Student: The target is a PhiE125 gp8 family phage protein from Hyphomicrobiales, possibly just one domain of it: MSGVLSAELVERSFAFVRPAIEAVFETGITGRRHLAIVVTAVEAITGWRRTSGAAFEDSCYLVTSLGDLSVSPWPNMEIALKKAEISARTGVPTGQLPPSYILEGDTVFHGSAVLGGIVVACAGLDPRHDEMFSWWIASAVSAQAQIDFTVALEAKPAASFWNTRG

The starting design is a 68-residue minibinder: DYVYSSSDLEMMEQAAESVDTSEPDGKIVRSAYDKARAVFEDGGASQEERKAVQKDFFAAFQEYLRKR

The two are predicted to dock like this:
Amino acid sequence: MSGVLSAELVERSFAFVRPAIEAVFETGITGRRHLAIVVTAVEAITGWRRTSGAAFEDSCYLVTSLGDLSVSPWPNMEIALKKAEISARTGVPTGQLPPSYILEGDTVFHGSAVLGGIVVACAGLDPRHDEMFSWWIASAVSAQAQIDFTVALEAKPAASFWNTRG
Amino acid sequence: DYVYSSSDLEMMEQAAESVDTSEPDGKIVRSAYDKARAVFEDGGASQEERKAVQKDFFAAFQEYLRKR
Repeated sequence: MSGVLSAELVERSFAFVRPAIEAVFETGITGRRHLAIVVTAVEAITGWRRTSGAAFEDSCYLVTSLGDLSVSPWPNMEIALKKAEISARTGVPTGQLPPSYILEGDTVFHGSAVLGGIVVACAGLDPRHDEMFSWWIASAVSAQAQIDFTVALEAKPAASFWNTRG
Repeated sequence: DYVYSSSDLEMMEQAAESVDTSEPDGKIVRSAYDKARAVFEDGGASQEERKAVQKDFFAAFQEYLRKR
């Protein structure tokens, strides 16, 4: 049995949001037109274990980008992955982390969102714009997952939201 | 067509404040930030000068992150 929140669902949800993000780029308000994007889940909710031996990226539903990251001197994909890893570990958006949640080696920037166990992190713009787009994507994923979950429950009472991780 | 902004300096500052300066790679990041801040605060600095110090910072920070 697999849960409704899958990589396929996340890709569809991101595709829904992408034109809106690109429209904001066209206004010029962000100054830049590139964005690294990571979607994953809170570890405590999905049963994913940090000690599984898998790279963090392998636990993600989506690792992608908009625009050309290579024009940026920032290592934006690495930064987005670090933001996502922190939020997956803590359940807290990186812009809202209390000091007690920060571990040695963490580099904490604004730019992630956490919604109902869904984690999104972005990097490539002002960290506060990164955070805004993270919330937009998280909202789209949450909405689509809830809609699909309602349909799944009507078909099978034992349907699940999350995939079982072990 | 990368656009340099005050948020780049803010982000470099956050990174520099968060690194472990008891380690050599963390010290390198902090030193690169200090140099970048000096250039950004110089009202006569060119875009090329800002790009150069920012690029040096990114190289240091990317290496620091890679080891973590």

How does it sit?

Tutor: Every structure and outcome here is computed, and none is measured. The binder's opening loop runs past target G31 and R32. Its first helix lies against target W74, F109 and P127, with binder D8 forming a salt bridge to R32. Its third helix covers the target loop from P73 to P75.

Student: Take M to P at position 11. That first-helix methionine rests against target W74, F109 and P127.

Tutor: Predicted binding is reduced, and the variant cannot be placed reliably. Proline lacks the backbone NH that a helix uses for hydrogen bonding, so it probably disturbs the helix while also removing methionine's reach.

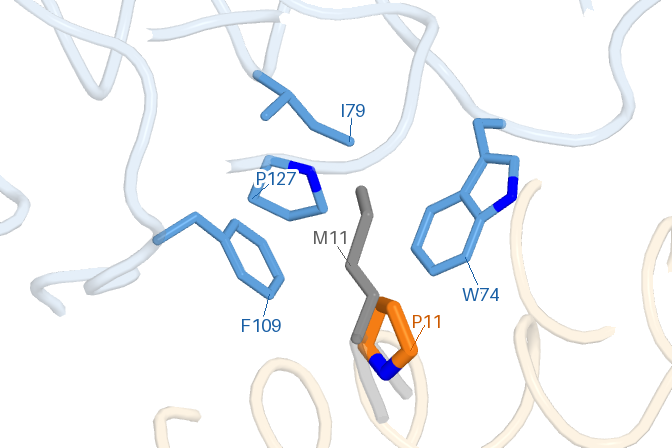
M to P at position 11 near target W74, F109 and P127, with the old side chain gray, the new one orange and target residues blue. In every panel, a dashed line is a polar contact in that particular model; the text counts only contacts that most of the models share.

Student: What about Q to P at position 14, Q to K at 54, F to H at 58 and F to M at 61? Q14 touches target F109, Q54 touches P73, F58 covers P73 to P75, and F61 meets I79, T107 and F109.

Tutor: Together they reduce predicted binding and leave the pose uncertain. Another helical proline is a suspect, but the effects cannot be separated.

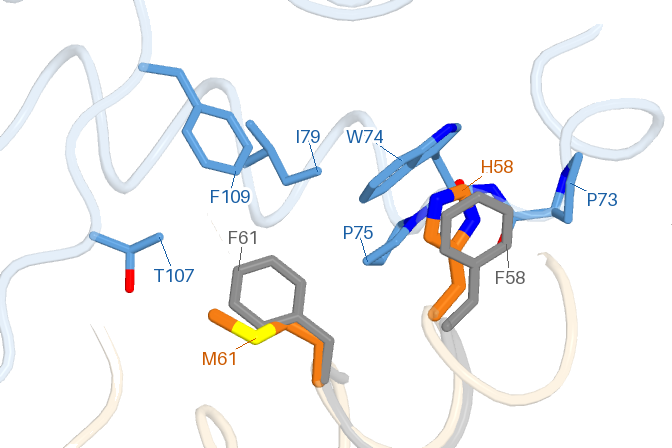
F to H at 58 and F to M at 61, overlaid on the earlier pose near target P73, W74, P75 and F109.

Student: Try Y to F at position 2, D to E at 8, A to R at 15 and Q to R at 62. Y2 and D8 make polar bonds to target R32, A15 touches F109, and Q62 hydrogen-bonds to E78.

Tutor: Predicted binding is reduced, with no dependable placement. Phenylalanine lacks tyrosine's hydroxyl and glutamate reaches farther than aspartate, which might upset the bonds to R32, though either arginine could also be responsible.

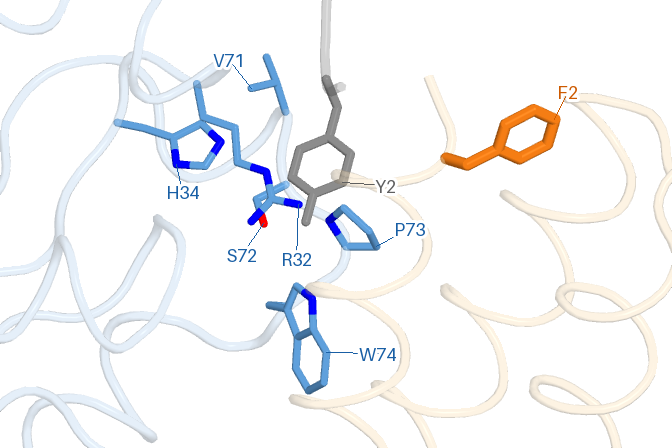
Y to F at position 2, overlaid on the earlier pose near target R32, S72 and P73.

Student: And S to E at position 7, where the first helix touches target D126?

Tutor: Predicted binding is essentially unchanged, so the start remains the running best. E7 forms a salt bridge with target R32, but binder E10 now lies near the similarly charged D126. The attraction and repulsion may cancel.

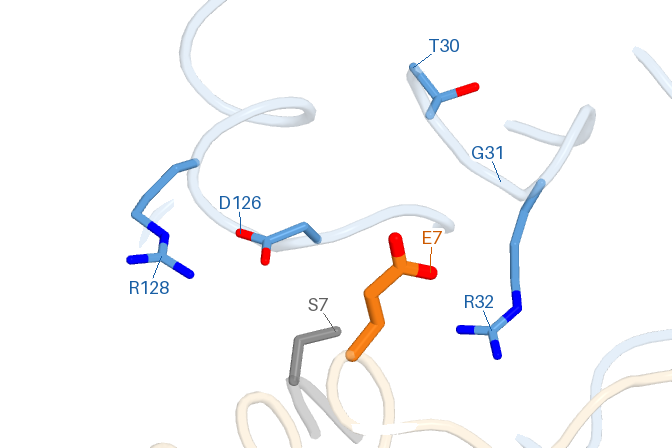
S to E at position 7 among target R32, D126 and R128.

Student: Consider Q to K at position 14 with A to L at 15. Both old residues touch target F109.

Tutor: Predicted binding is improved, making this the running best. Both still touch F109, while K14 hydrogen-bonds to the backbone of target V108 and L15 reaches W74 and T107. Binder F61 loses T107. The new bond and fuller coverage of the aromatic patch could each contribute.

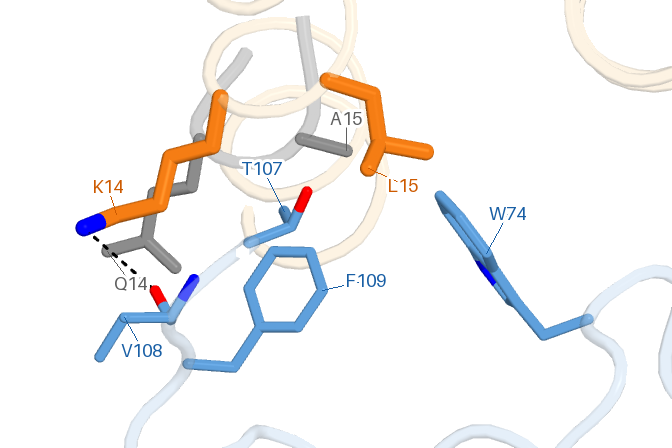
Q to K at 14 and A to L at 15 beside target W74, T107, V108 and F109.

Student: How about Y to E at position 4 and S to R at 7? Y4 leans on target P73, and S7 on D126.

Tutor: Predicted binding is greatly reduced, and no trustworthy pose emerges. Losing the ring against proline may matter, or the new arginine may be repelled by target R32.

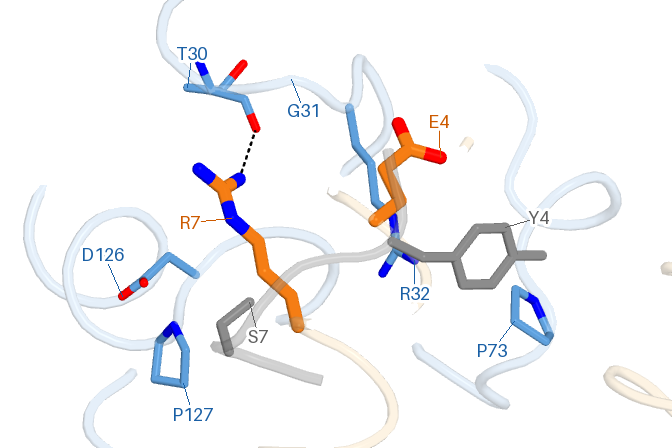
Y to E at 4 and S to R at 7 near target R32, P73 and D126.

Student: Take Y to D at position 2. The tyrosine hydrogen-bonds to target R32 and touches S72 and P73.

Tutor: This improves predicted binding and is carried forward. D2 touches only R32, but elsewhere binder Y4 meets R32, S7 hydrogen-bonds to D126 and K51 meets P73. Binder S5 and E10 lose their bonds to R32 and R128, respectively. An acid plausibly suits the nearby arginine, though the rearrangement could matter as much.

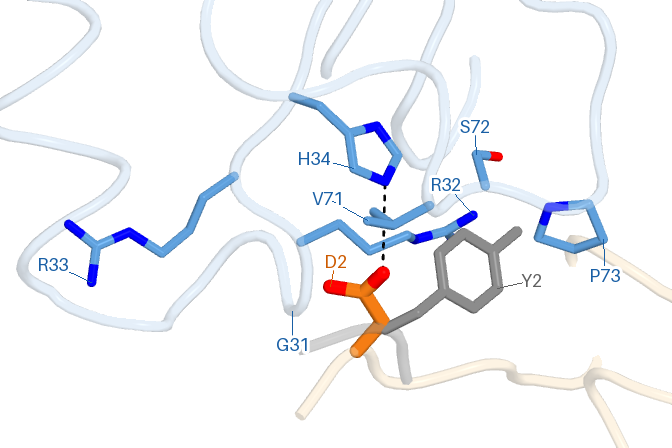
Y to D at position 2 near target R32, S72 and P73.

Student: What of D to S at position 8, which has the salt bridge to target R32?

Tutor: Predicted binding is sharply reduced, and the binder has no clear placement. Serine is short and neutral and cannot make that bridge, which suggests the charge pair anchors the first helix.

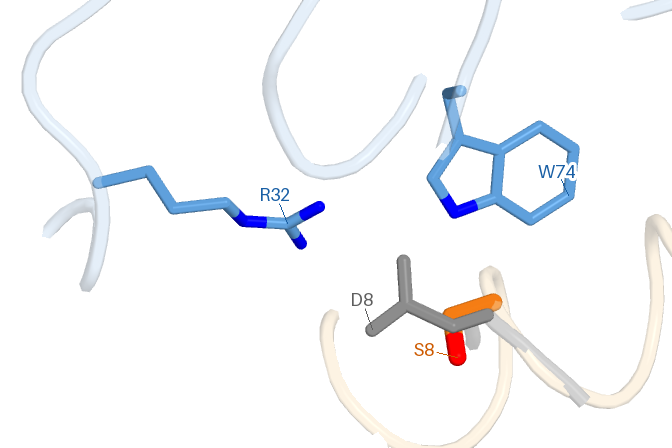
D to S at position 8, overlaid on the earlier pose beside target R32 and W74.

Student: Try M to V at position 11, L to Y at 15, Q to W at 54 and F to M at 58. M11 and L15 share target F109, Q54 touches P73 and hydrogen-bonds to W74, and F58 meets W74 and P75.

Tutor: Predicted binding is much reduced, with the pose unresolved. Valine is short and a poor helix former, and the new rings might crowd the interface, but no single cause can be assigned.

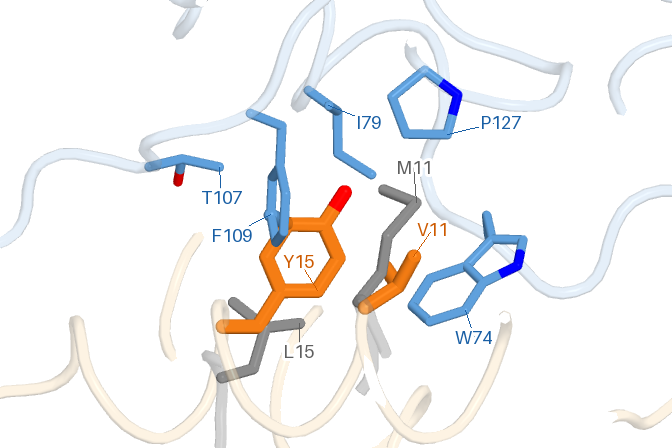
M to V at 11 and L to Y at 15 near target W74, T107 and F109.

Student: And M to F at position 11 with K to M at 51? M11 lies against target W74, F109 and P127, while K51 touches P73 and hydrogen-bonds to the backbone of V71.

Tutor: The pair strongly reduces predicted binding and gives no reliable pose. A rigid ring may fit poorly where a flexible chain sat, and methionine cannot replace lysine's hydrogen bond.

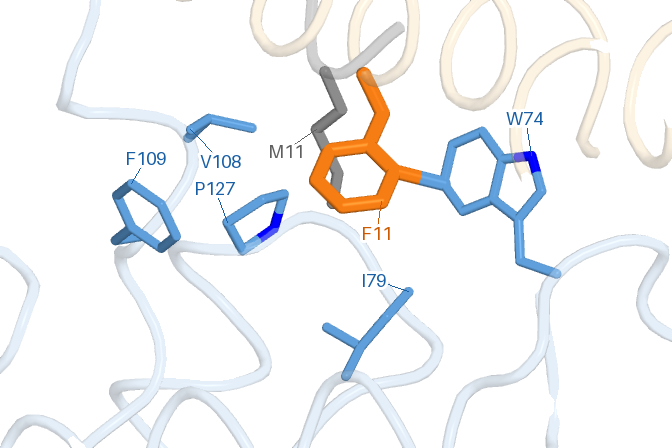
M to F at position 11 among target W74, F109 and P127.

Student: Consider D to E at position 2, I to A at 28 and Q to I at 54. D2 touches target R32, I28 in the second helix has no lasting target contact, and Q54 meets P73 and hydrogen-bonds to W74.

Tutor: Predicted binding is improved, and all three enter the running best. E2 extends to target V71, A28 stays off the interface, and I54 rests against P73 and W74. Binder D8 now hydrogen-bonds to W74. Isoleucine seems suited to those rings, but its share of the gain is unknown.

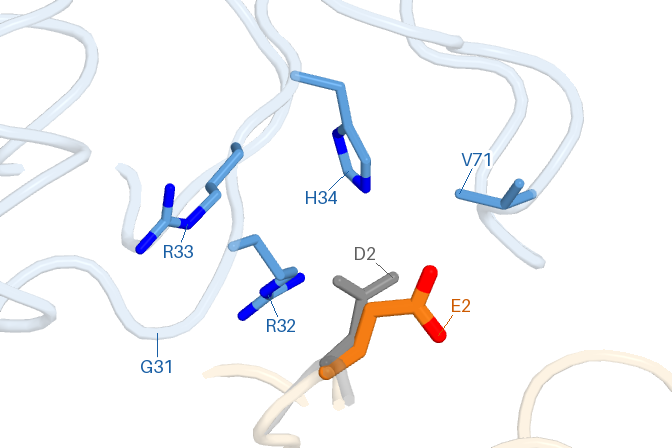
D to E at position 2 beside target R32, H34 and V71.

Student: What about D to M at position 8 and M to V at 11? D8 bonds to target R32 and W74, and M11 touches W74, F109 and P127.

Tutor: Predicted binding is heavily reduced, and the placement is uncertain. Losing the charge pair fits the serine result, although valine may add its own cost.

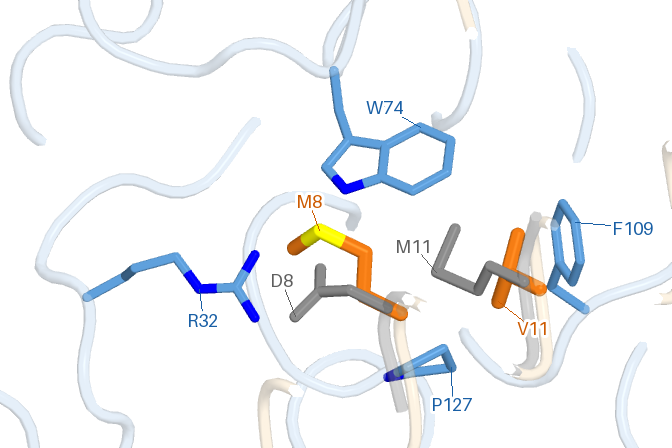
D to M at 8 and M to V at 11, overlaid on the earlier pose near target R32, W74, F109 and P127.

Student: Take M to A at position 12, which touches target W74.

Tutor: That leaves predicted binding about unchanged, and the running best keeps methionine. A12 only grazes W74, but binder F58 moves against it, S7 rests on D126, and E10 bridges to R128. These contacts may compensate.

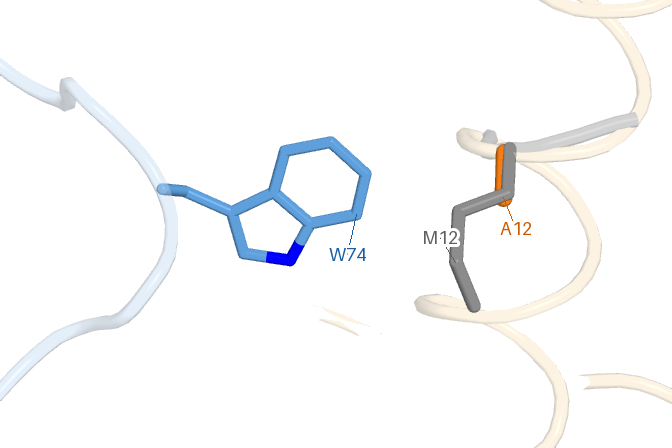
M to A at position 12 beside target W74.

Student: And M to I at position 12 with K to F at 51? M12 touches target W74, while K51 meets P73 and bonds to the V71 backbone.

Tutor: Predicted binding is greatly reduced. I12 still touches W74, and F51 lies against S72 and P73 without the hydrogen bond. Binder E2 loses V71 and V3 loses its backbone bond to G31, despite some gains elsewhere. Since position 12 tolerates alanine, I suspect the lysine's loss, though isoleucine could also strain the helix.

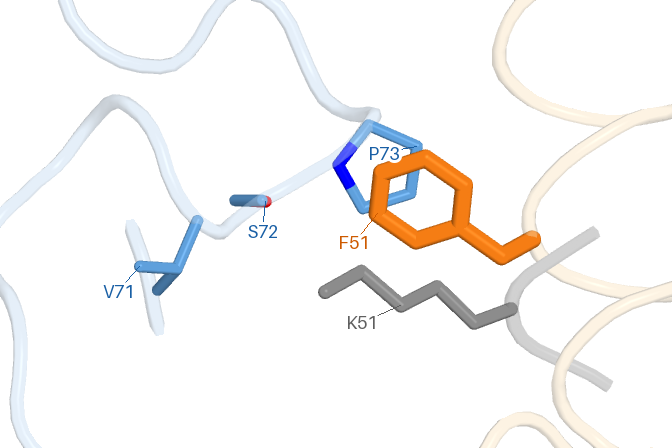
K to F at position 51 beside target V71, S72 and P73.

Student: Try M to Q at position 11, against target W74, F109 and P127.

Tutor: Predicted binding is reduced. Q11 touches the same residues, so the contacts alone don't explain it. Partly burying a polar amide among rings may carry a cost.

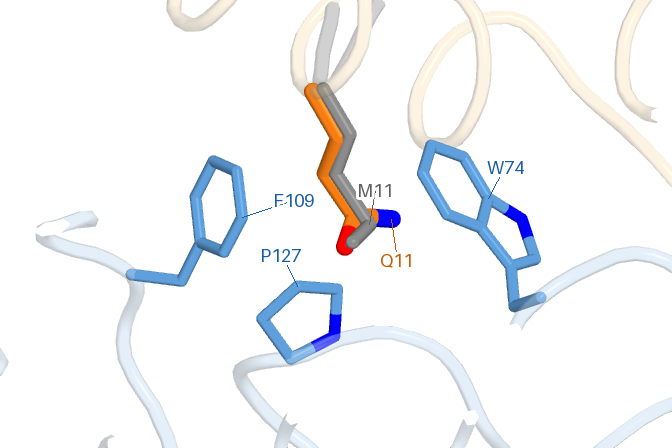
M to Q at position 11 among target W74, F109 and P127.

Student: How about F to A at position 58, which at this point rests on target P75?

Tutor: Predicted binding is improved, and the variant becomes the running best. A58 only brushes P73 and P75, but binder F57 gains W74, and Q62 meets P75 and hydrogen-bonds to E78. Binder E2 loses V71. Removing the ring may let the third helix settle more comfortably.

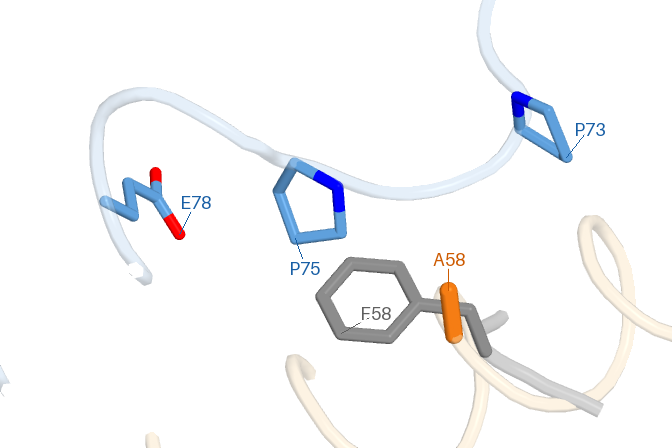
F to A at position 58 near target P73, P75 and E78.

Student: Consider M to Q at position 11, A to L at 58, Q to E at 62 and L to K at 65. M11 touches target W74, F109 and P127, A58 skims P73 and P75, Q62 bonds to E78, and L65 has no persistent contact.

Tutor: Together they improve predicted binding and are kept. Q11 retains methionine's contacts, L58 reaches target W74, and K65 stays clear of the target. Binder E2 gains H34, while S7 loses its bond to D126 and F57 loses W74. Leucine may fit better than the rigid ring did, but the gain is not fully explained: glutamine at 11 was unfavorable alone, and E62 puts a like charge beside target E78.

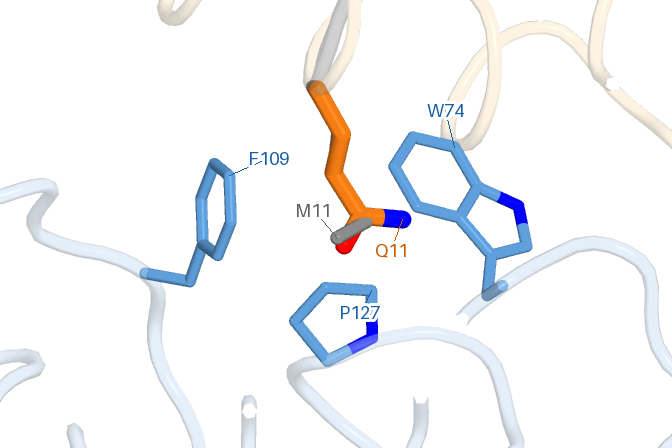
M to Q at position 11 beside target W74, F109 and P127.

Student: Which design is best overall?

Tutor: That last variant, whose predicted binding is greatly improved over the start, with a confidently modelled interface: DEVYSSSDLEQMEKLAESVDTSEPDGKAVRSAYDKARAVFEDGGASQEERKAVIKDFLAAFEEYKRKR

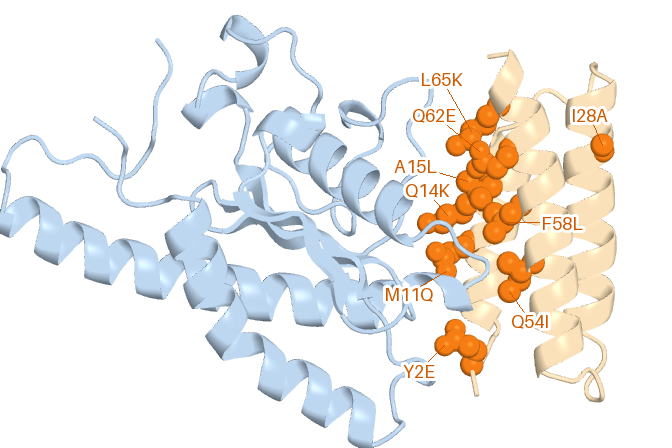
The final complex, with the target pale blue, the binder pale orange and side chains that differ from the start as orange spheres.

Student: So what does this target want from a binder?

Tutor: The predictions favor acids near target R32, above all aspartate at binder position 8, along with aspartate or glutamate at 2. Against the target patch of W74, F109 and P127, they favor a long, unbranched side chain at 11, where methionine beats glutamine in the direct comparison. Lysine at 14 and leucine at 15 help as a pair around F109.

Along the target loop from V71 to P75, the favored designs have lysine at 51 bonding to the backbone, isoleucine at 54, and alanine or leucine at 58, though only the alanine is tested alone. Positions 7 and 12 allow some variation. The predictions argue against proline in the first helix and against losing the charge at 8. Less certainly, they disfavor valine or phenylalanine at 11 and a nonpolar residue at 51.